# Mutations in a minibinder against a TusA family sulfurtransferase

The target is a sulfurtransferase TusA family protein from Natrialbaceae.

Target sequence: MTDARNPDVTIDSRDASCPGPLIDLIGKVKGLDAGTVVELQPTERNSTTDVPEWLEEAGYDLVDIEERNEYWSIYLEVN

Starting binder sequence: SRRRRRRRVRILRFLRRLIRDFRDFVRRHGGDEARDMLDAVIDTLRDFKDIAGDDPELRRAIDDAIEEMYSIVYQ

Predicted complex (target, then binder):
């Protein structure tokens, strides 16, 4: 399945000013149009479980998860 | 049912994660930044109530989380 690794929005949850990946993600997707692809960049492995579960409950589409050197890229699509 | 119990477990875990992350944020930032973030988090938790639907146990857990968020900012 082709994924959308060309995101429209990147949320850098590695930044010290970030309130955490879930809060940041939830707050930012509310203003995004359907079809927008978002990349979230958490550094905690638990996010690779917690975020997809939230996406399922909230009705968003998980596109892909890629492990990077010191973080993960979680891609989701607003529908 | 098993599906409803699983959903409840997931949502309760989300709430605990949000509270942990919010507490850590408030420790790093004070004053106006903490109050602004509180407003955003409360809006987020109200959205969770829409996801919870008419499950009274989940709705109460969300209300409790809202109170906890206020407590973190205001003592």
């Amino acid at each position: 399945m082709t994924d959308a690794r060309n995101p429209d929005v990147t949320i850098d949850s590695r930044d010290a000013s970030c309130p955490g990946p879930l809060i940041d993600l939830i707050g930012k997707v509310k203003g995004l149009d359907a079809g927008t692809v978002v990349e979230l960049q958490p550094t905690e492995r638990n996010s690779t479980t917690d975020v997809p579960e939230w996406l399922e409950e909230a009705g968003y589409d998980l596109v892909d998860i890629e492990e990077r050197n010191e973080y993960w890229s979680i891609y989701l699509e607003v529908n | 049912s098993r599906r409803r119990r699983r959903r409840r477990v997931r949502i309760l875990r989300f709430l605990r994660r949000l509270i942990r992350d919010f507490r850590d944020f408030v420790r790093r930032h004070g004053g106006d930044e903490a109050r602004d973030m509180l407003d955003a988090v409360i809006d987020t938790l109200r959205d969770f109530k829409d996801i919870a639907g008419d499950d009274p146990e989940l709705r109460r857990a969300i209300d409790d989380a809202i109170e906890e968020m206020y407590s973190i900012v205001y003592q």

All structures and changes in binding described here are predicted, not measured.

## R10->Y, R13->K and R28->A

The R10->Y, R13->K and R28->A variant is predicted to bind more weakly than the starting binder, which remains the running best. In the binder's first helix, Y10 packs against target E53, W54 and E57 but cannot form the arginine's salt bridges to E56 and E57. K13 keeps the bridge to E53 and adds D50, while A28 gives up hydrogen bonds to the backbone of target A16 and C18. The lost polar contacts may outweigh the gains.

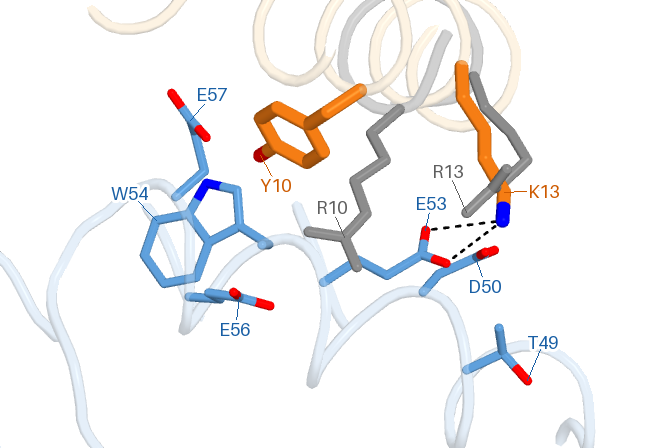
R10->Y and R13->K near target D50, E53, W54, E56 and E57, with old side chains gray, new ones orange and target residues blue. Only one of the repeated predictions is pictured each time, with dashes for its possible hydrogen bonds; a bond that most other predictions lack is treated as absent in the text.

## F25->L and E67->D

After F25->L and E67->D, the modelled binder holds the target more loosely than the running best does. Binder F25 rests on P19 in a target loop, whereas the smaller leucine only grazes S17 and C18. The pose shifts, and salt bridges from binder R7 to E57 and R10 to E56 disappear. Position 67, in the third helix, has no stable target contact in either form, so losing the aromatic ring is the likelier cause.

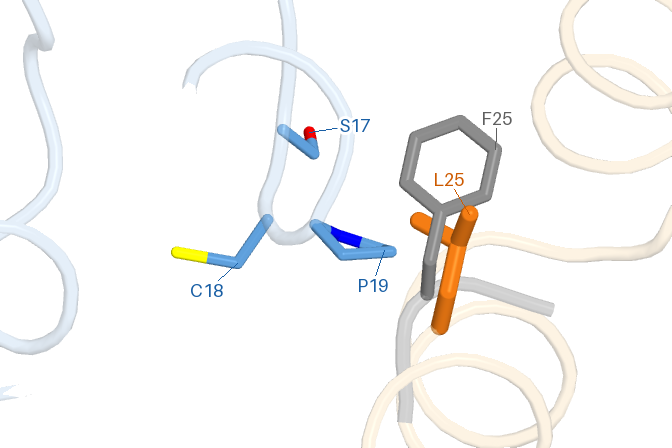
F25->L beside target S17, C18 and P19, with the old binder superposed on the new pose.

## R13->N and D47->Q

The binder bearing R13->N and D47->Q is expected to engage the target far less tightly than the running best. Both mutations remove a charge: binder R13 pairs with target E53, and D47, in the second helix, with target K30. The variant cannot be placed reliably on the target, so its contacts offer no explanation.

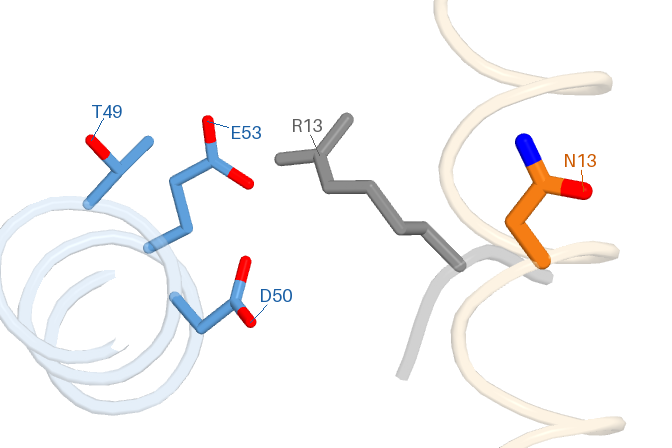
R13->N near target T49, D50 and E53.

## D47->R and I51->R

With D47->R and I51->R, predicted binding improves, and this design becomes the running best. Binder position 47 trades its salt bridge with target K30 for a hydrogen bond to the A58 backbone and packing against Y60. Where I51 only packed against E57 and A58, R51 hydrogen-bonds to the E57 backbone and lies against A58 and G59. These target residues mark the end of a helix, where exposed carbonyls plausibly suit long, positively charged hydrogen-bond donors.

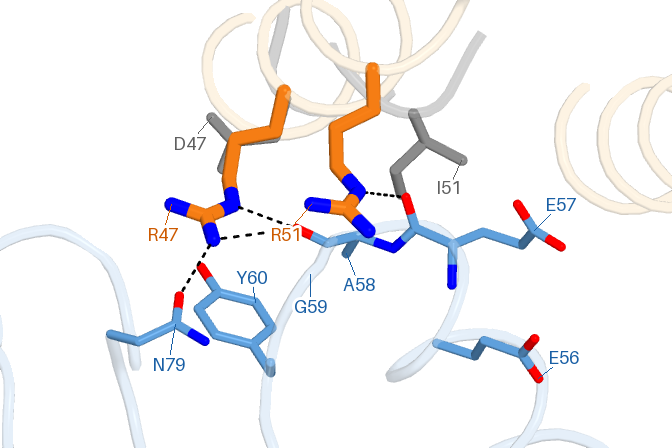
D47->R and I51->R near target E57, A58, G59 and Y60, with the old binder superposed on the new pose.

## T44->I and F48->Y

The T44->I and F48->Y variant has weaker computed binding than the running best. In the binder's second helix, T44 packs against target I26 and W54, while I44 leaves I26 and reaches A58. F48 covers W54, E57 and A58, but Y48 retains only E57. Binder R10 also loses its salt bridges to E56 and E57. The larger side chains may fit poorly together around W54.

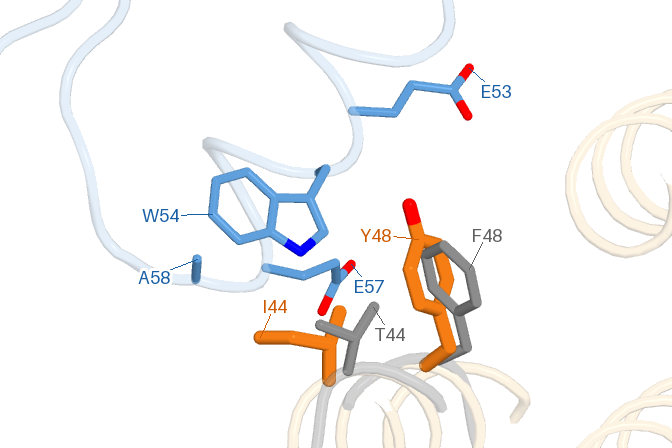
T44->I and F48->Y near target E53, W54, E57 and A58, with the old binder superposed on the new pose.

## R47->Q

After R47->Q, the binder's predicted hold is looser than that of the running best. The shorter, neutral glutamine hardly reaches target A58, losing the backbone hydrogen bond and the packing against Y60. Binder R10 also loses its bridge to E56. This lone mutation shows that R47 contributes in the model, probably through its reach and charge.

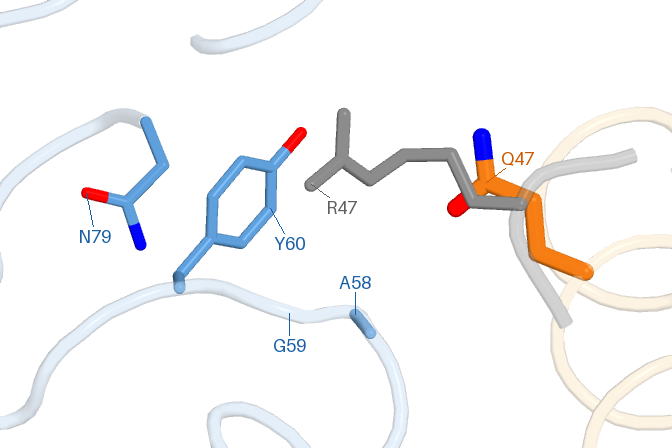
R47->Q near target A58, G59, Y60 and N79.

## F48->Y

The binder bearing F48->Y alone is modelled to engage the target less tightly than the running best. Tyrosine again keeps target E57 and loses W54 and A58. The added hydroxyl seems ill suited to this largely nonpolar patch, and it may account for the earlier decline with T44->I.

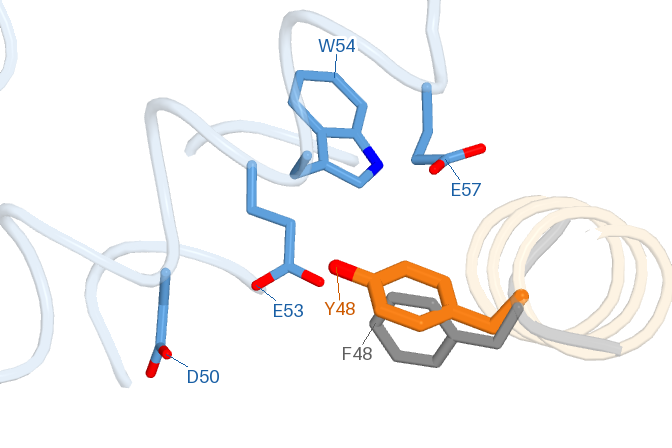
F48->Y near target E53, W54 and E57, with the old binder superposed on the new pose.

## D39->S, A40->V and R51->L

With D39->S, A40->V and R51->L, predicted binding weakens sharply. In the running best, binder D39 pairs with target K30, A40 sits against I26 and K30, and R51 bonds to the E57 backbone. Serine lacks the charge, valine adds bulk, and leucine's side chain cannot donate a hydrogen bond. No dependable binding arrangement emerges, leaving each mutation's share unknown.

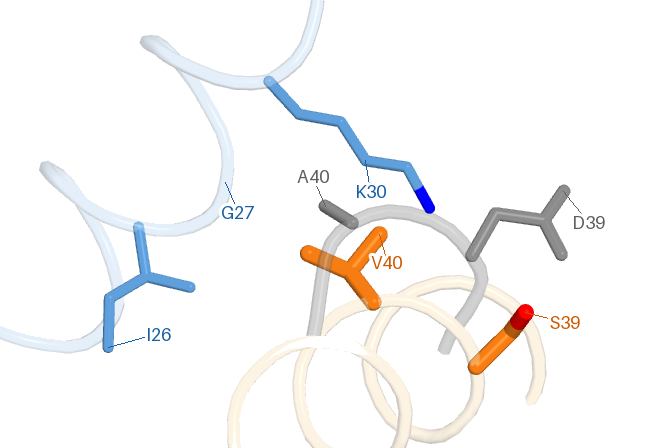
D39->S and A40->V near target I26, G27 and K30.

## R47->E and R51->F

The R47->E and R51->F variant is computed to bind far more weakly than the running best. Binder E47 forms a salt bridge with target K30 in place of the contacts with A58 and Y60. F51 only brushes E57 and loses the backbone hydrogen bond, while binder A40 loses its packing against I26 and K30. Pairing with K30 appears a poor substitute for holding the end of the target helix.

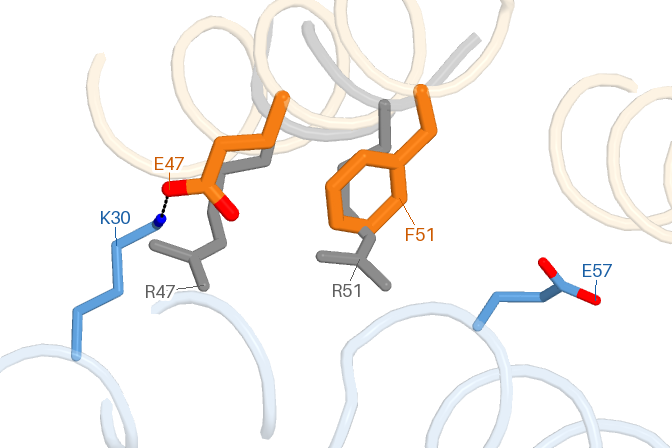
R47->E and R51->F near target K30 and E57, with the old binder superposed on the new pose.

## R10->K, A40->V and V41->M

After R10->K, A40->V and V41->M, the binder is expected to hold on much more loosely than the running best. Binder K10 keeps the positive charge but scarcely contacts target E53 and loses the bridges to E56 and E57. V40 retains I26 and K30, and M41 packs against I23 and I26, which valine only skims. However, binder L18 and T44 lose contact with I26. Lysine's shorter reach and crowding near I26 could both contribute.

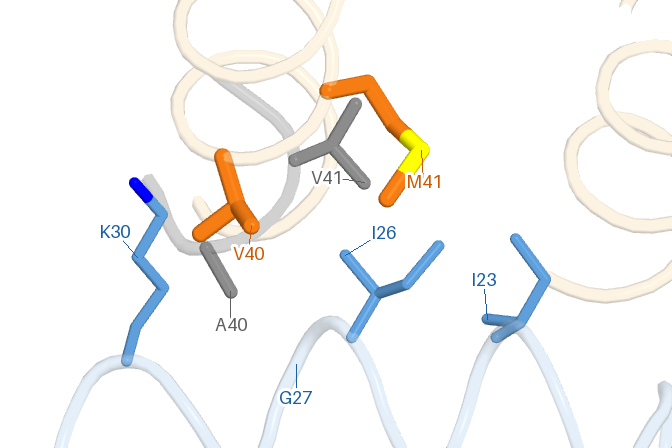
A40->V and V41->M near target I23, I26, G27 and K30.

## F14->L

The binder bearing F14->L is predicted to engage the target more tightly and becomes the running best. In the binder's first helix, F14 packs against target E53 and W54, whereas L14 packs against D50 and E53. A smaller aliphatic side chain may settle more easily against this helix, although the contacts alone do not explain the gain.

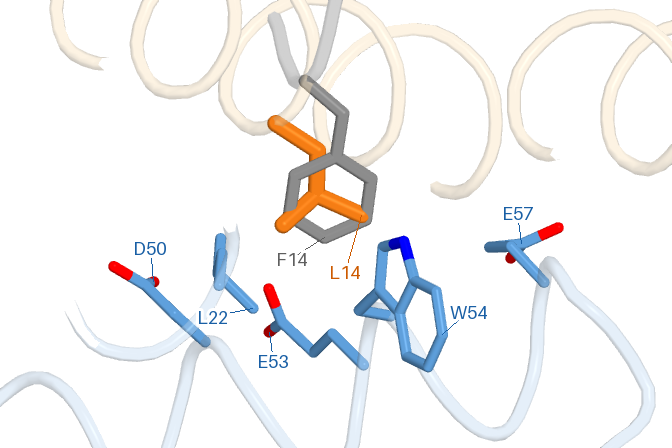
F14->L near target D50, E53 and W54.

## D39->Y, T44->L and F48->K

With D39->Y, T44->L and F48->K, modelled binding weakens. Binder Y39 loses the aspartate's marginal contact with target K30, and L44 leaves I26 to pack against W54, E57 and A58. K48 loses A58 but gains salt bridges to E53 and E57 and a hydrogen bond to the E53 backbone. Meanwhile, binder R7 switches from E57 to E53. The new charge pairs may not repay the cost of placing lysine against W54 and rearranging its neighbors.

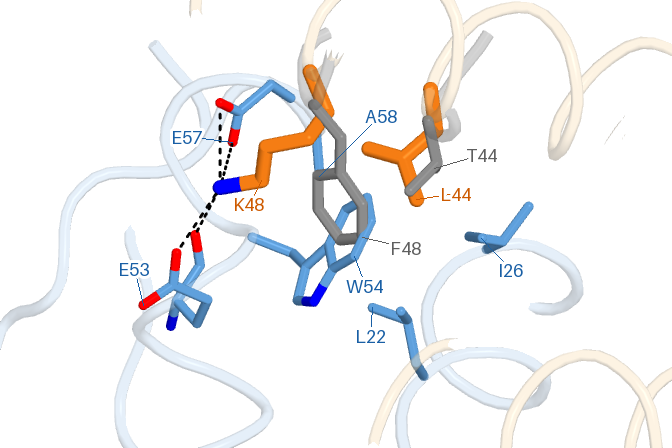
T44->L and F48->K near target I26, E53, W54, E57 and A58, with the old binder superposed on the new pose.

## T44->R, R47->E and R51->M

The T44->R, R47->E and R51->M variant has weaker predicted binding than the running best. Binder R44 leaves target W54 and lies along I23, I26 and G27, while A40 loses its packing against I26 and K30. E47 again pairs with K30, and M51 makes no lasting contact. Losing the backbone hydrogen bonds to E57 and A58 is a plausible cause, though the mutations are not separated here.

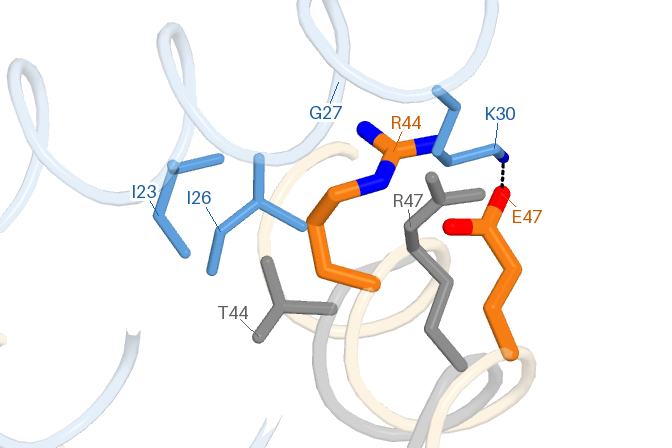
T44->R and R47->E near target I23, I26, G27 and K30, with the old binder superposed on the new pose.

## L14->V and D43->S

After L14->V and D43->S, the computed hold on the target is about as tight as that of the running best, which is retained. Binder V14 packs against target W54 instead of D50 and E53, and S43 gives up a faint contact with K30. Binder L18 gains packing against I23 and R17 a hydrogen bond to S47, perhaps offsetting the loss of R10's bridges to E56 and E57.

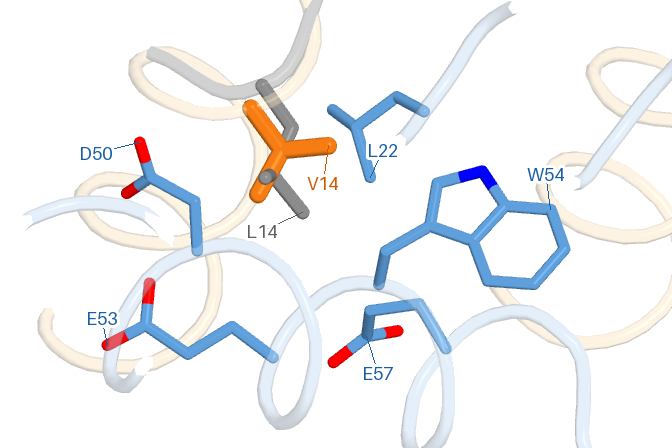
L14->V near target D50, E53 and W54.

## A40->W and V41->M

The binder bearing A40->W and V41->M is expected to engage the target less tightly than the running best. Binder W40 keeps target K30 but exchanges I26 for G27, and M41 again packs against I23 and I26. Farther along the helix, binder R47 loses its packing against Y60 and R51 against G59. The added bulk may disturb how the second helix sits on the target.

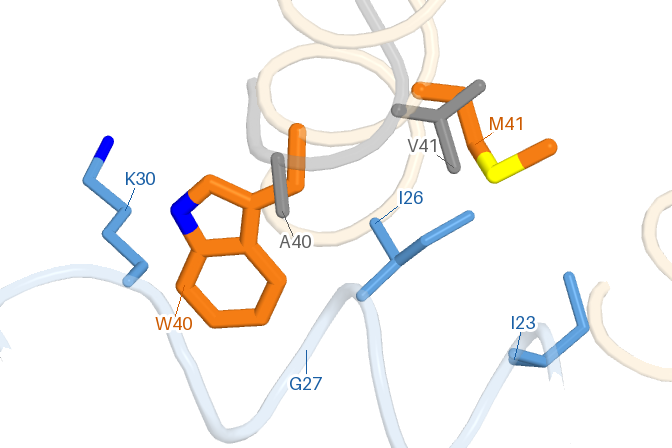
A40->W and V41->M near target I23, I26, G27 and K30.

## R20->K, T44->S and F48->I

With R20->K, T44->S and F48->I, predicted binding improves, and this design becomes the running best. Binder position 20 has no persistent target contact before or after. S44 keeps target I26 but releases W54, while I48 preserves the packing against W54, E57 and A58. Binder L14 and L18 now reach W54, and L18 also meets I23. Smaller side chains at 44 and 48 may let the first helix settle closer, but neither mutation is tested alone.

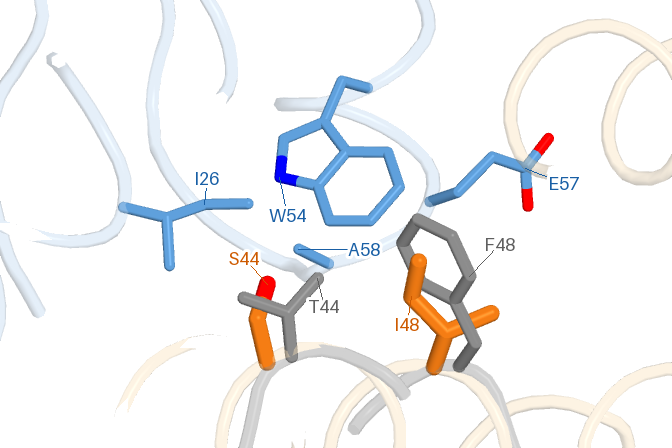
T44->S and F48->I near target I26, W54, E57 and A58.

## What the predictions favor

The best design overall carries F14->L, R20->K, T44->S, D47->R, F48->I and I51->R. It is predicted to bind far better than the starting binder, with a confidently modelled interface.

Final binder sequence: SRRRRRRRVRILRLLRRLIKDFRDFVRRHGGDEARDMLDAVIDSLRRIKDRAGDDPELRRAIDDAIEEMYSIVYQ

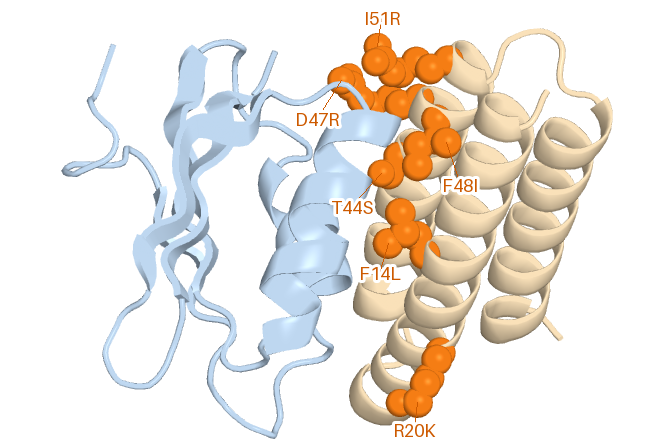
The final complex, with the target pale blue, the binder pale orange and side chains that differ from the start as orange spheres.

The predictions favor a compact nonpolar center over target I23, I26 and W54. Binder L14, L18, M37 and I48 supply it, with small residues at 40 and 44 and F25 covering target P19. Every design that enlarges position 40 or 44 fares worse, though always alongside other mutations. At 48, phenylalanine and isoleucine are accommodated, while tyrosine is disfavored.

Around this center, the models favor arginines. Binder R7, R10, R13 and R17 meet the acidic surface of target E44, D50, E53, E56 and E57, and R28 bonds to the loop backbone at S17. R47 and R51 hydrogen-bond to the backbone of target A58 and E57, with the most direct support for R47. The predictions argue against trading these arginines for neutral or acidic residues, even for a salt bridge to target K30, and against adding bulk where the second helix lies close to the target.